Substitutions in an antibody Fv against a Sphingomonadales cupin

The starting design is an antibody Fv that sits with loops from both chains against a cupin domain-containing protein from Sphingomonadales. All structures and binding changes here are computed, with nothing measured at the bench.

Target: MARDVYDLETCPLHLGLGAQALVQPPFTGMEWYESYAARTAKDGAEGRLVTIHRFSESWDSWEMHPLGDEVVLCLSGAITLHQENADGSTSVVTLGPHEYAVNPPGTWHTADVAGEAAVLFITAGAGTEHRPRKAAEA

Starting design: VH: QVQLVQSGAEVKKPGSSVKVSCKASGYTKSLKLLHWVRQAPGQGLEWMGIIHPREDWTYYNQRFKGRVTITADESTSTAYMELSSLRSEDTAVYYCARMDINFYKETYWGQGTLVTVSS VL: DIVMTQTPLSLSVTPGQPASISCRSSQSLALGRMGNLLHWYLQKPGQSPQLLIYKVSNRASGVPDRFSGSGSGTDFTLKISRVEAEDVGVYYCMQDFQLPFTFGQGTKLEIK

Computed backbone of the complex, before any changes:
Amino acid sequence: MARDVYDLETCPLHLGLGAQALVQPPFTGMEWYESYAARTAKDGAEGRLVTIHRFSESWDSWEMHPLGDEVVLCLSGAITLHQENADGSTSVVTLGPHEYAVNPPGTWHTADVAGEAAVLFITAGAGTEHRPRKAAEA
Amino acid sequence: QVQLVQSGAEVKKPGSSVKVSCKASGYTKSLKLLHWVRQAPGQGLEWMGIIHPREDWTYYNQRFKGRVTITADESTSTAYMELSSLRSEDTAVYYCARMDINFYKETYWGQGTLVTVSS
Amino acid sequence: DIVMTQTPLSLSVTPGQPASISCRSSQSLALGRMGNLLHWYLQKPGQSPQLLIYKVSNRASGVPDRFSGSGSGTDFTLKISRVEAEDVGVYYCMQDFQLPFTFGQGTKLEIK
Repeated sequence: MARDVYDLETCPLHLGLGAQALVQPPFTGMEWYESYAARTAKDGAEGRLVTIHRFSESWDSWEMHPLGDEVVLCLSGAITLHQENADGSTSVVTLGPHEYAVNPPGTWHTADVAGEAAVLFITAGAGTEHRPRKAAEA
Repeated sequence: QVQLVQSGAEVKKPGSSVKVSCKASGYTKSLKLLHWVRQAPGQGLEWMGIIHPREDWTYYNQRFKGRVTITADESTSTAYMELSSLRSEDTAVYYCARMDINFYKETYWGQGTLVTVSS
Repeated sequence: DIVMTQTPLSLSVTPGQPASISCRSSQSLALGRMGNLLHWYLQKPGQSPQLLIYKVSNRASGVPDRFSGSGSGTDFTLKISRVEAEDVGVYYCMQDFQLPFTFGQGTKLEIK
């Protein structure tokens, strides 16, 4: 039987309980995230969402994932990750191709992009919070 | 490179139905995420609905609920939009489009299909 | 439904002069790290719409650098630094933040 081939930029991948890899439907905006949460509710905080996002501009918001690690892996270009660590310190790291960093649970993070970057994320996204990024930080 | 080729113009009577086809071709034959948009003469663009062929999932703009049906046949890489109970106000050019929120570089529109509803 | 309001609805510009089109959404279009899901389309006379700018400020392939976009949240702007004859047509802003997806009313650009 021929196996389907999927493009991760189009169809995200859910890593679920029982060592499952579950191809997701194409992303359609806010409603997709709501549908995803419902579809994968049984996996609770252990589920991981695998995505690729492209950036041509610095982020205008901070994110924090309270219930698990997030892997940030640069596929092309460069991305500069800013992390507010639990001890109140700030880490700044620039990732080039094939380099990665980890956002531990509770770590507020944002990013700068000077040109373009393609980035793979593996995210334990339950409980994700956002806050605006101030212009002085940019 | 993906091309979206639509069926030809149609003239219909009020009360009838029309079914417009949209075929994807090129490097990938996948329909992926397909939208339908219409434009009445001299008017703006009006989004009608979307289909996810692999999930067999659709969403219709409520303004068309009950009259629009969007389907797809992945074996032929063809999507269809059927509009029933046609009125003169349904005279428009109907477009199919791939408008992917995560990969805008692959945004493609069909050439449009004029549907004229007249008695 | 998210209402997209464009101003002006019609714009007549001398070649070589700048043009500016506003788009206002009835609610924020910001979706975390994905940015603001606001896009601009151009429909030239007799043609299908074509993507001009995606996610506020990213030019689509083949779009000249005289086109630029800006804004965030609910207020967005498309600018053309020097209008050329080939720029005539109707400009639409569009959101794919939330179903149903919606377009602005359109802004017709003409050369005077």

Numbering is sequential along each chain. Heavy-chain CDR-H2 lies against target Y6, P25 and P26, while CDR-H3 reaches target E9, F27 and T28. Light-chain CDR-L3 covers target T28, M30 and E31. In CDR-L1, light-chain R33 rests among target F55, W59 and F121 and forms salt bridges with target E63 and E70.

If you make heavy-chain W57Y in this design, predicted binding stays about the same. The CDR-H2 tryptophan has no consistent contact, whereas tyrosine lies against target P26 and T28. Those contacts apparently add little, and the start remains the running best.

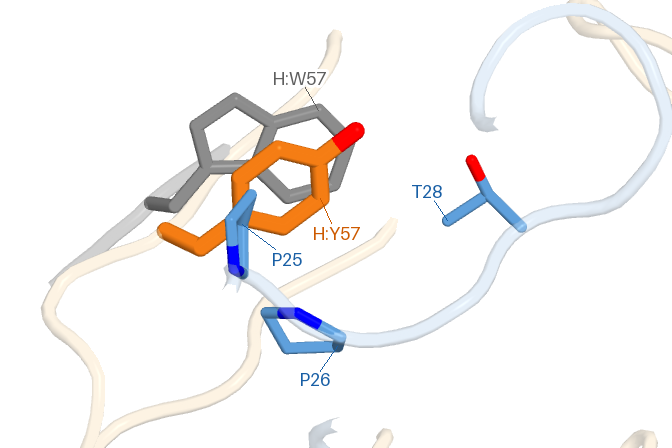
Heavy-chain W57Y, with the old side chain in gray overlaid on the new pose, the new one in orange, and target P25, P26 and T28 in blue. These views use one predicted model apiece and draw its polar contacts as dashes; the text counts only contacts that most of the models share.

What heavy-chain W57N + light-chain R33V does to predicted binding is weaken it. The asparagine only grazes target P25 and P26. Valine touches target H53, F55 and W59 but gives up the arginine's salt bridges and its reach to F121. That seems the likelier cost, though the substitutions are not separated, and neither is kept.

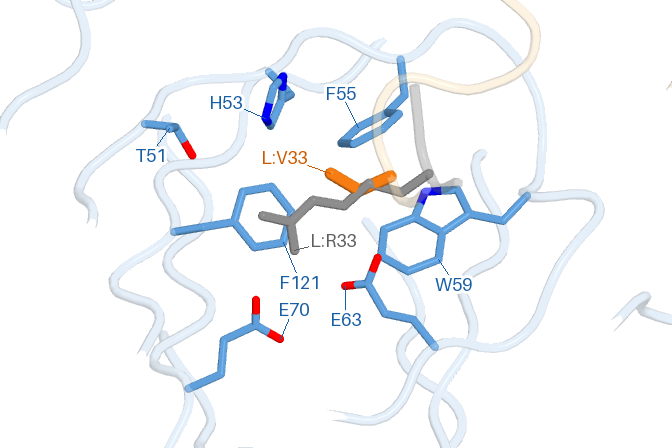
Light-chain R33V among target H53, F55, W59, E63, E70 and F121.

For heavy-chain H52L + light-chain N58R, computed binding is about level with the running best. Leucine keeps the histidine's contact with target P26 and adds T10. In CDR-L2, the asparagine's hydrogen bond to target S56 gives way to an arginine that bonds to the S56 backbone and pairs with target E57. CDR-L3 meanwhile loses contacts with target T28 and E31, perhaps cancelling the gains. The start stays in place.

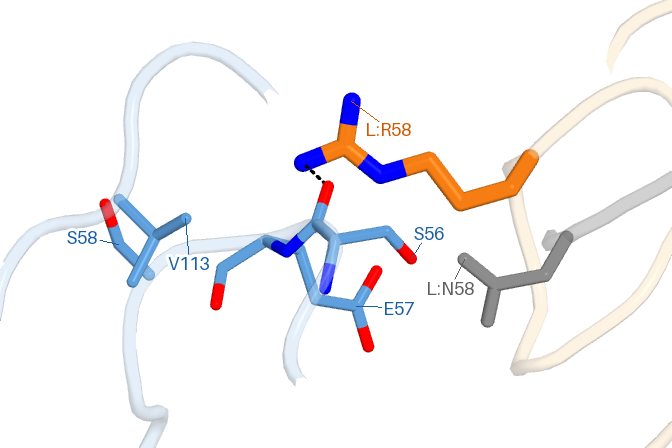
Light-chain N58R beside target S56 and E57.

If you make heavy-chain N102E, predicted binding goes down. This CDR-H3 asparagine only brushes target E9, F27 and H53, and glutamate gains a hydrogen bond to H53. Bringing a carboxylate near target E9 may cost more than that bond returns, and the asparagine stays.

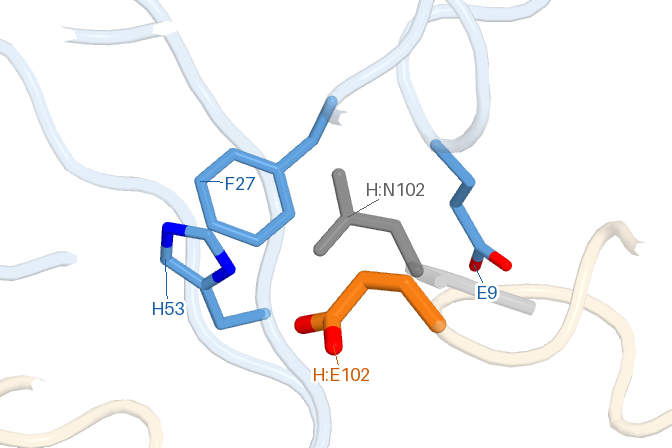
Heavy-chain N102E with target E9, F27 and H53.

What light-chain M34L does is strengthen predicted binding, making this design the running best. Both side chains sit against target F27 and H53, so the contacts alone do not explain the gain. Leucine is less flexible and may pay a smaller penalty for settling against those rings.

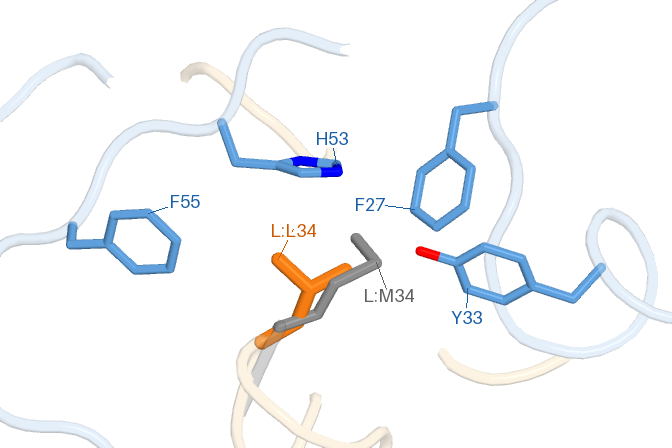
Light-chain M34L with target F27, Y33, H53 and F55.

For light-chain R33G, the computed result is a large loss of binding relative to the running best. Glycine has nothing to lay against target F55, W59 and F121 and no charge to offer target E63 and E70. The complex can no longer be placed reliably, which suggests that the arginine is an anchor.

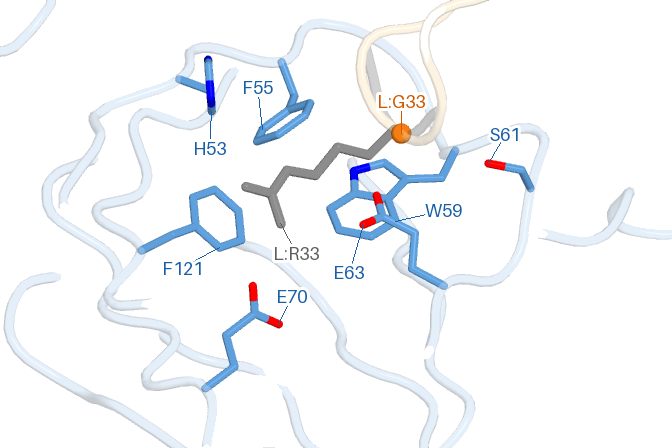
Light-chain R33G with target F55, W59, E63, E70 and F121.

Make heavy-chain N102T, and expected binding falls. In the running best, the asparagine now hydrogen-bonds to both the target E9 backbone and target H53. Threonine keeps only the backbone bond, and heavy-chain contacts with target P25 and E9 slip elsewhere. Since glutamate bonds only to H53, the neutral amide seems better suited than either replacement to bridging these partners.

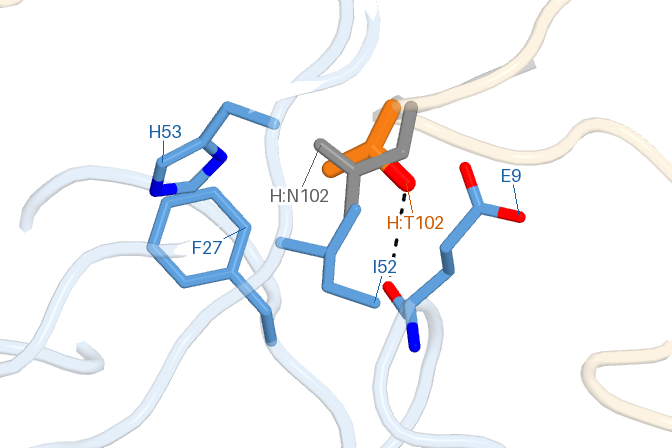
Heavy-chain N102T with target E9, F27, I52 and H53.

Heavy-chain D100E leaves predicted binding much as it is. The CDR-H3 aspartate scarcely reaches target T10, while the longer glutamate touches it and forms a hydrogen bond. Heavy-chain K32 also gains a salt bridge to target D7, but heavy-chain L33 and W57 let go of target T10 and P25, respectively. It looks like an even trade and is not carried forward.

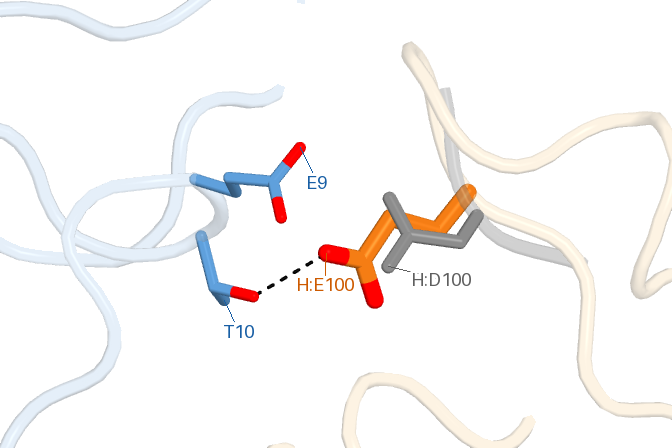
Heavy-chain D100E beside target E9 and T10.

With light-chain L99W, the result is a loss in modelled binding. The CDR-L3 leucine rests on target T28, and tryptophan touches both T28 and E31. The extra contact does not account for the decline, though the indole may be too bulky to sit comfortably here.

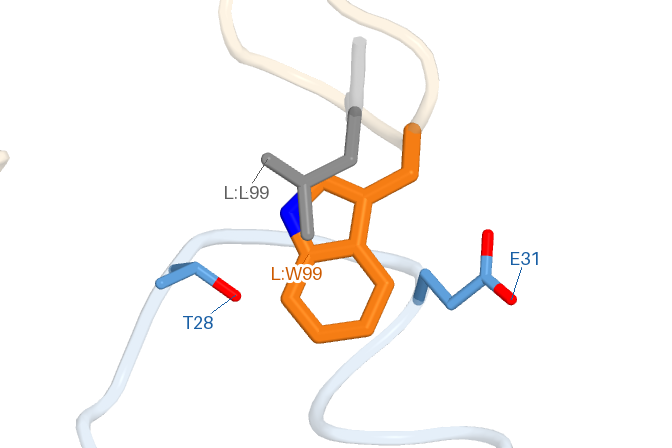
Light-chain L99W beside target T28 and E31.

If you make heavy-chain E55L + F103N, predicted binding goes up sharply, and both substitutions join the running best. In CDR-H2, the glutamate touches only target Y6, whereas leucine spreads across Y6, C11, P25 and P26, a largely nonpolar patch that should suit it better than a charge. In CDR-H3, the phenylalanine against target E9 becomes an asparagine against target R54. Elsewhere, heavy-chain K32 pairs with target D7, heavy-chain R54 meets target Y6, and heavy-chain D100 hydrogen-bonds to target T10. The gain cannot be assigned to either substitution alone.

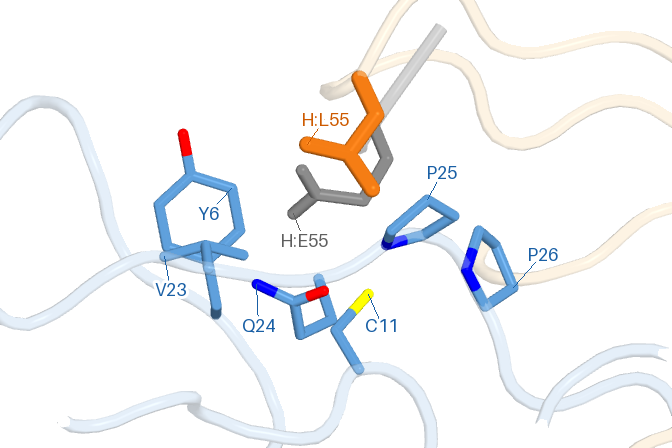
Heavy-chain E55L with target Y6, C11, P25 and P26.

What heavy-chain N102F + light-chain R33S does to predicted binding is weaken it severely. No dependable bound arrangement emerges, so we can reason only from what is removed. Phenylalanine cannot reproduce the asparagine's side-chain hydrogen bonding near target E9 and H53, and serine lacks the arginine's length and charge for target E63 and E70. Both positions are sensitive on their own, so both may contribute.

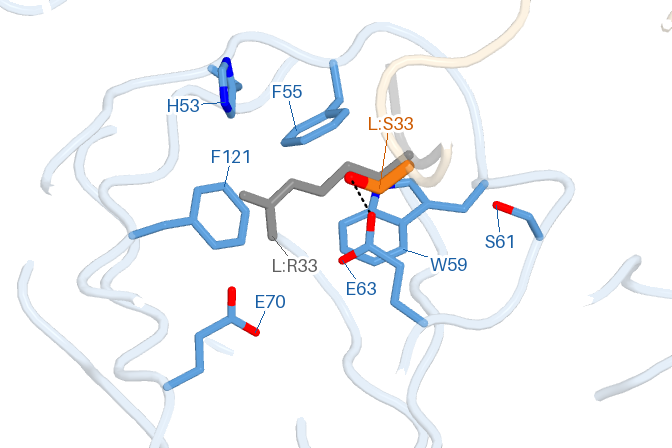
Light-chain R33S with target F55, W59, E63, E70 and F121.

For heavy-chain W57Y + light-chain L99D, computed binding comes out far below the running best. The tryptophan by now covers target P25, P26 and T28, and tyrosine holds only the prolines. Aspartate gives up the leucine's contact with target T28 and puts a negative charge near target E31. That repulsion is the likelier culprit, since W57Y alone is neutral in the starting design, although the tryptophan has more to lose here.

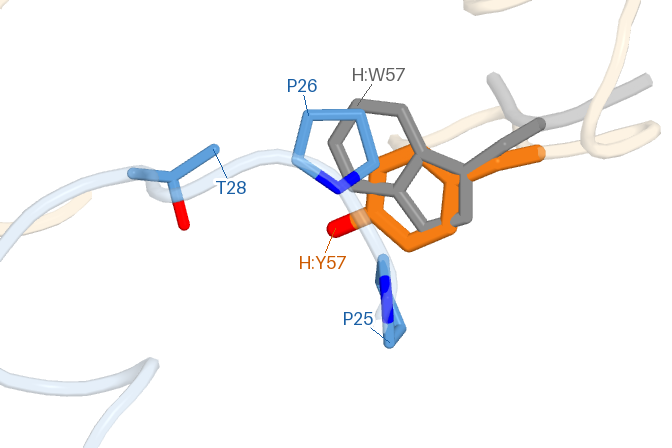
Heavy-chain W57Y with target P25, P26 and T28.

If you make light-chain L99W in the present running best, predicted binding drops steeply. Tryptophan again adds target E31 to the leucine's T28 contact, but now heavy-chain W57 and light-chain F101 both lose target T28, and heavy-chain R54 loses target Y6. The large ring may be displacing its neighbours.

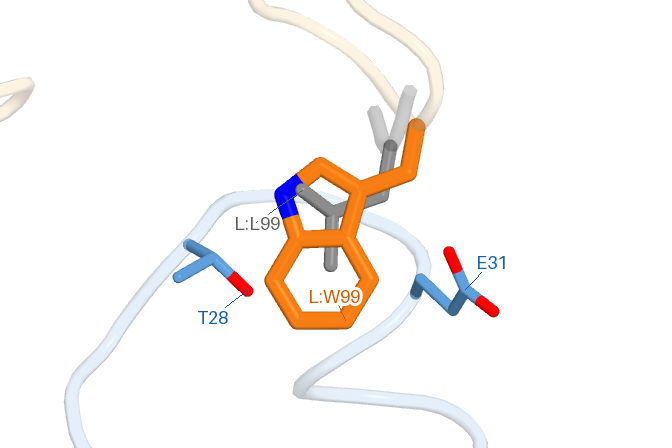
Light-chain L99W with target T28 and E31.

The effect of heavy-chain N103D is to weaken modelled binding. Asparagine lies against target R54, while aspartate finds no lasting contact. You might expect a salt bridge to that arginine, but none appears. Nearby target E9 may disfavor the added negative charge.

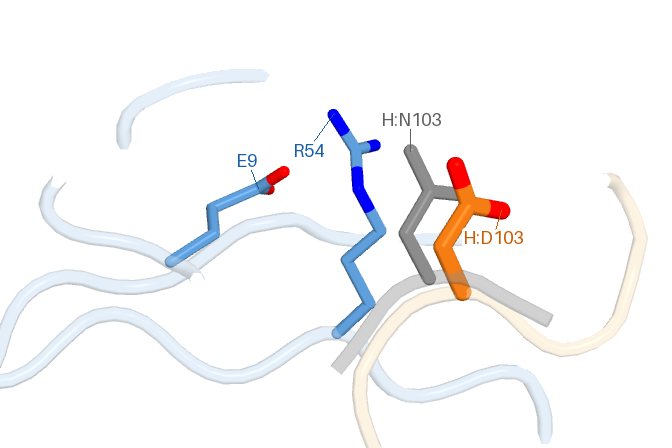
Heavy-chain N103D with target E9 and R54.

For heavy-chain L33F + light-chain K55T, the prediction is a large loss of binding. In CDR-H1, phenylalanine touches target T10 and P26 just as leucine does, but CDR-H2 loses contacts with target Y6, C11 and P25, as though the ring were wedging it away. The CDR-L2 lysine only skims target R54 and E57, and threonine only E57. Losing that charge could still matter, so the cause remains open.

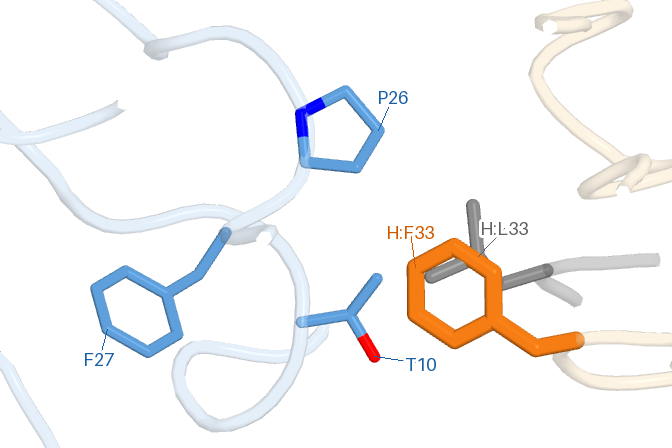
Heavy-chain L33F with target T10, P26 and F27.

Make light-chain F101Y, and predicted binding goes up, giving a new running best. The CDR-L3 phenylalanine simply leans on target T28, whereas tyrosine hydrogen-bonds to its backbone. The added hydroxyl plausibly steadies the loop. Light-chain L99 also gains a backbone hydrogen bond to target E31, and heavy-chain R54 reaches target D4.

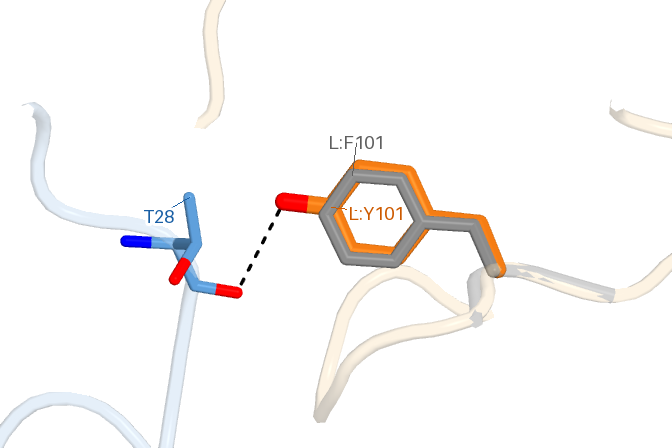
Light-chain F101Y beside target T28.

What light-chain L99H does to expected binding is weaken it greatly. Histidine keeps the leucine's contacts with target T28 and E31, including the backbone hydrogen bond, and adds another bond to E31. The contacts therefore offer no explanation. Taken with tryptophan and aspartate, the result suggests a preference for a medium-sized aliphatic side chain.

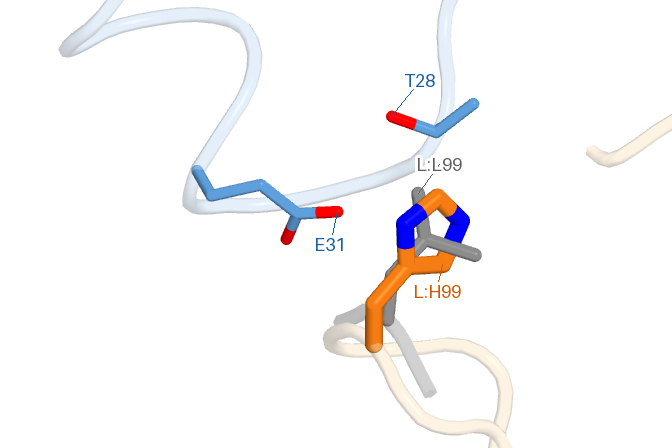
Light-chain L99H with target T28 and E31.

The best design overall carries heavy-chain E55L + F103N and light-chain M34L + F101Y. Its interface is modelled with confidence, and it is predicted to bind far better than the start.

Final design: VH: QVQLVQSGAEVKKPGSSVKVSCKASGYTKSLKLLHWVRQAPGQGLEWMGIIHPRLDWTYYNQRFKGRVTITADESTSTAYMELSSLRSEDTAVYYCARMDINNYKETYWGQGTLVTVSS VL: DIVMTQTPLSLSVTPGQPASISCRSSQSLALGRLGNLLHWYLQKPGQSPQLLIYKVSNRASGVPDRFSGSGSGTDFTLKISRVEAEDVGVYYCMQDFQLPYTFGQGTKLEIK

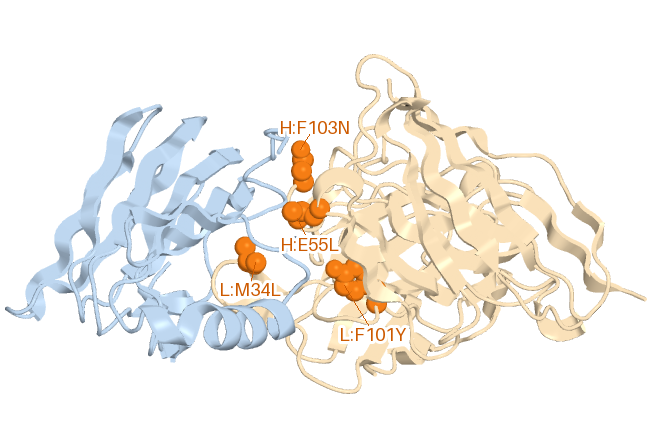
The final complex, with the target in pale blue, the binder in pale orange and the side chains that differ from the start as orange spheres.

Against this target, the predictions favor an arginine at light-chain 33, lying along target F55, W59 and F121 with its charge paired to E63 and E70. They favor leucine next door at light-chain 34, against target F27 and H53. Around target T28, they prefer leucine at light-chain 99 and a tyrosine at light-chain 101 that can bond to the backbone. In the heavy chain, they favor asparagine at 102, bridging target E9 and H53, and the combination of leucine at 55 on the target's Y6, C11, P25 and P26 patch with neutral asparagine at 103.

The predictions argue against shortening the light-chain arginine, placing acids at heavy-chain 102 or 103, or putting bulky or polar residues at light-chain 99. Enlarging heavy-chain L33 is also suspect, though it is seen only in a pair. Added contacts alone are a poor guide, since several designs gain a hydrogen bond or salt bridge with no gain in predicted binding.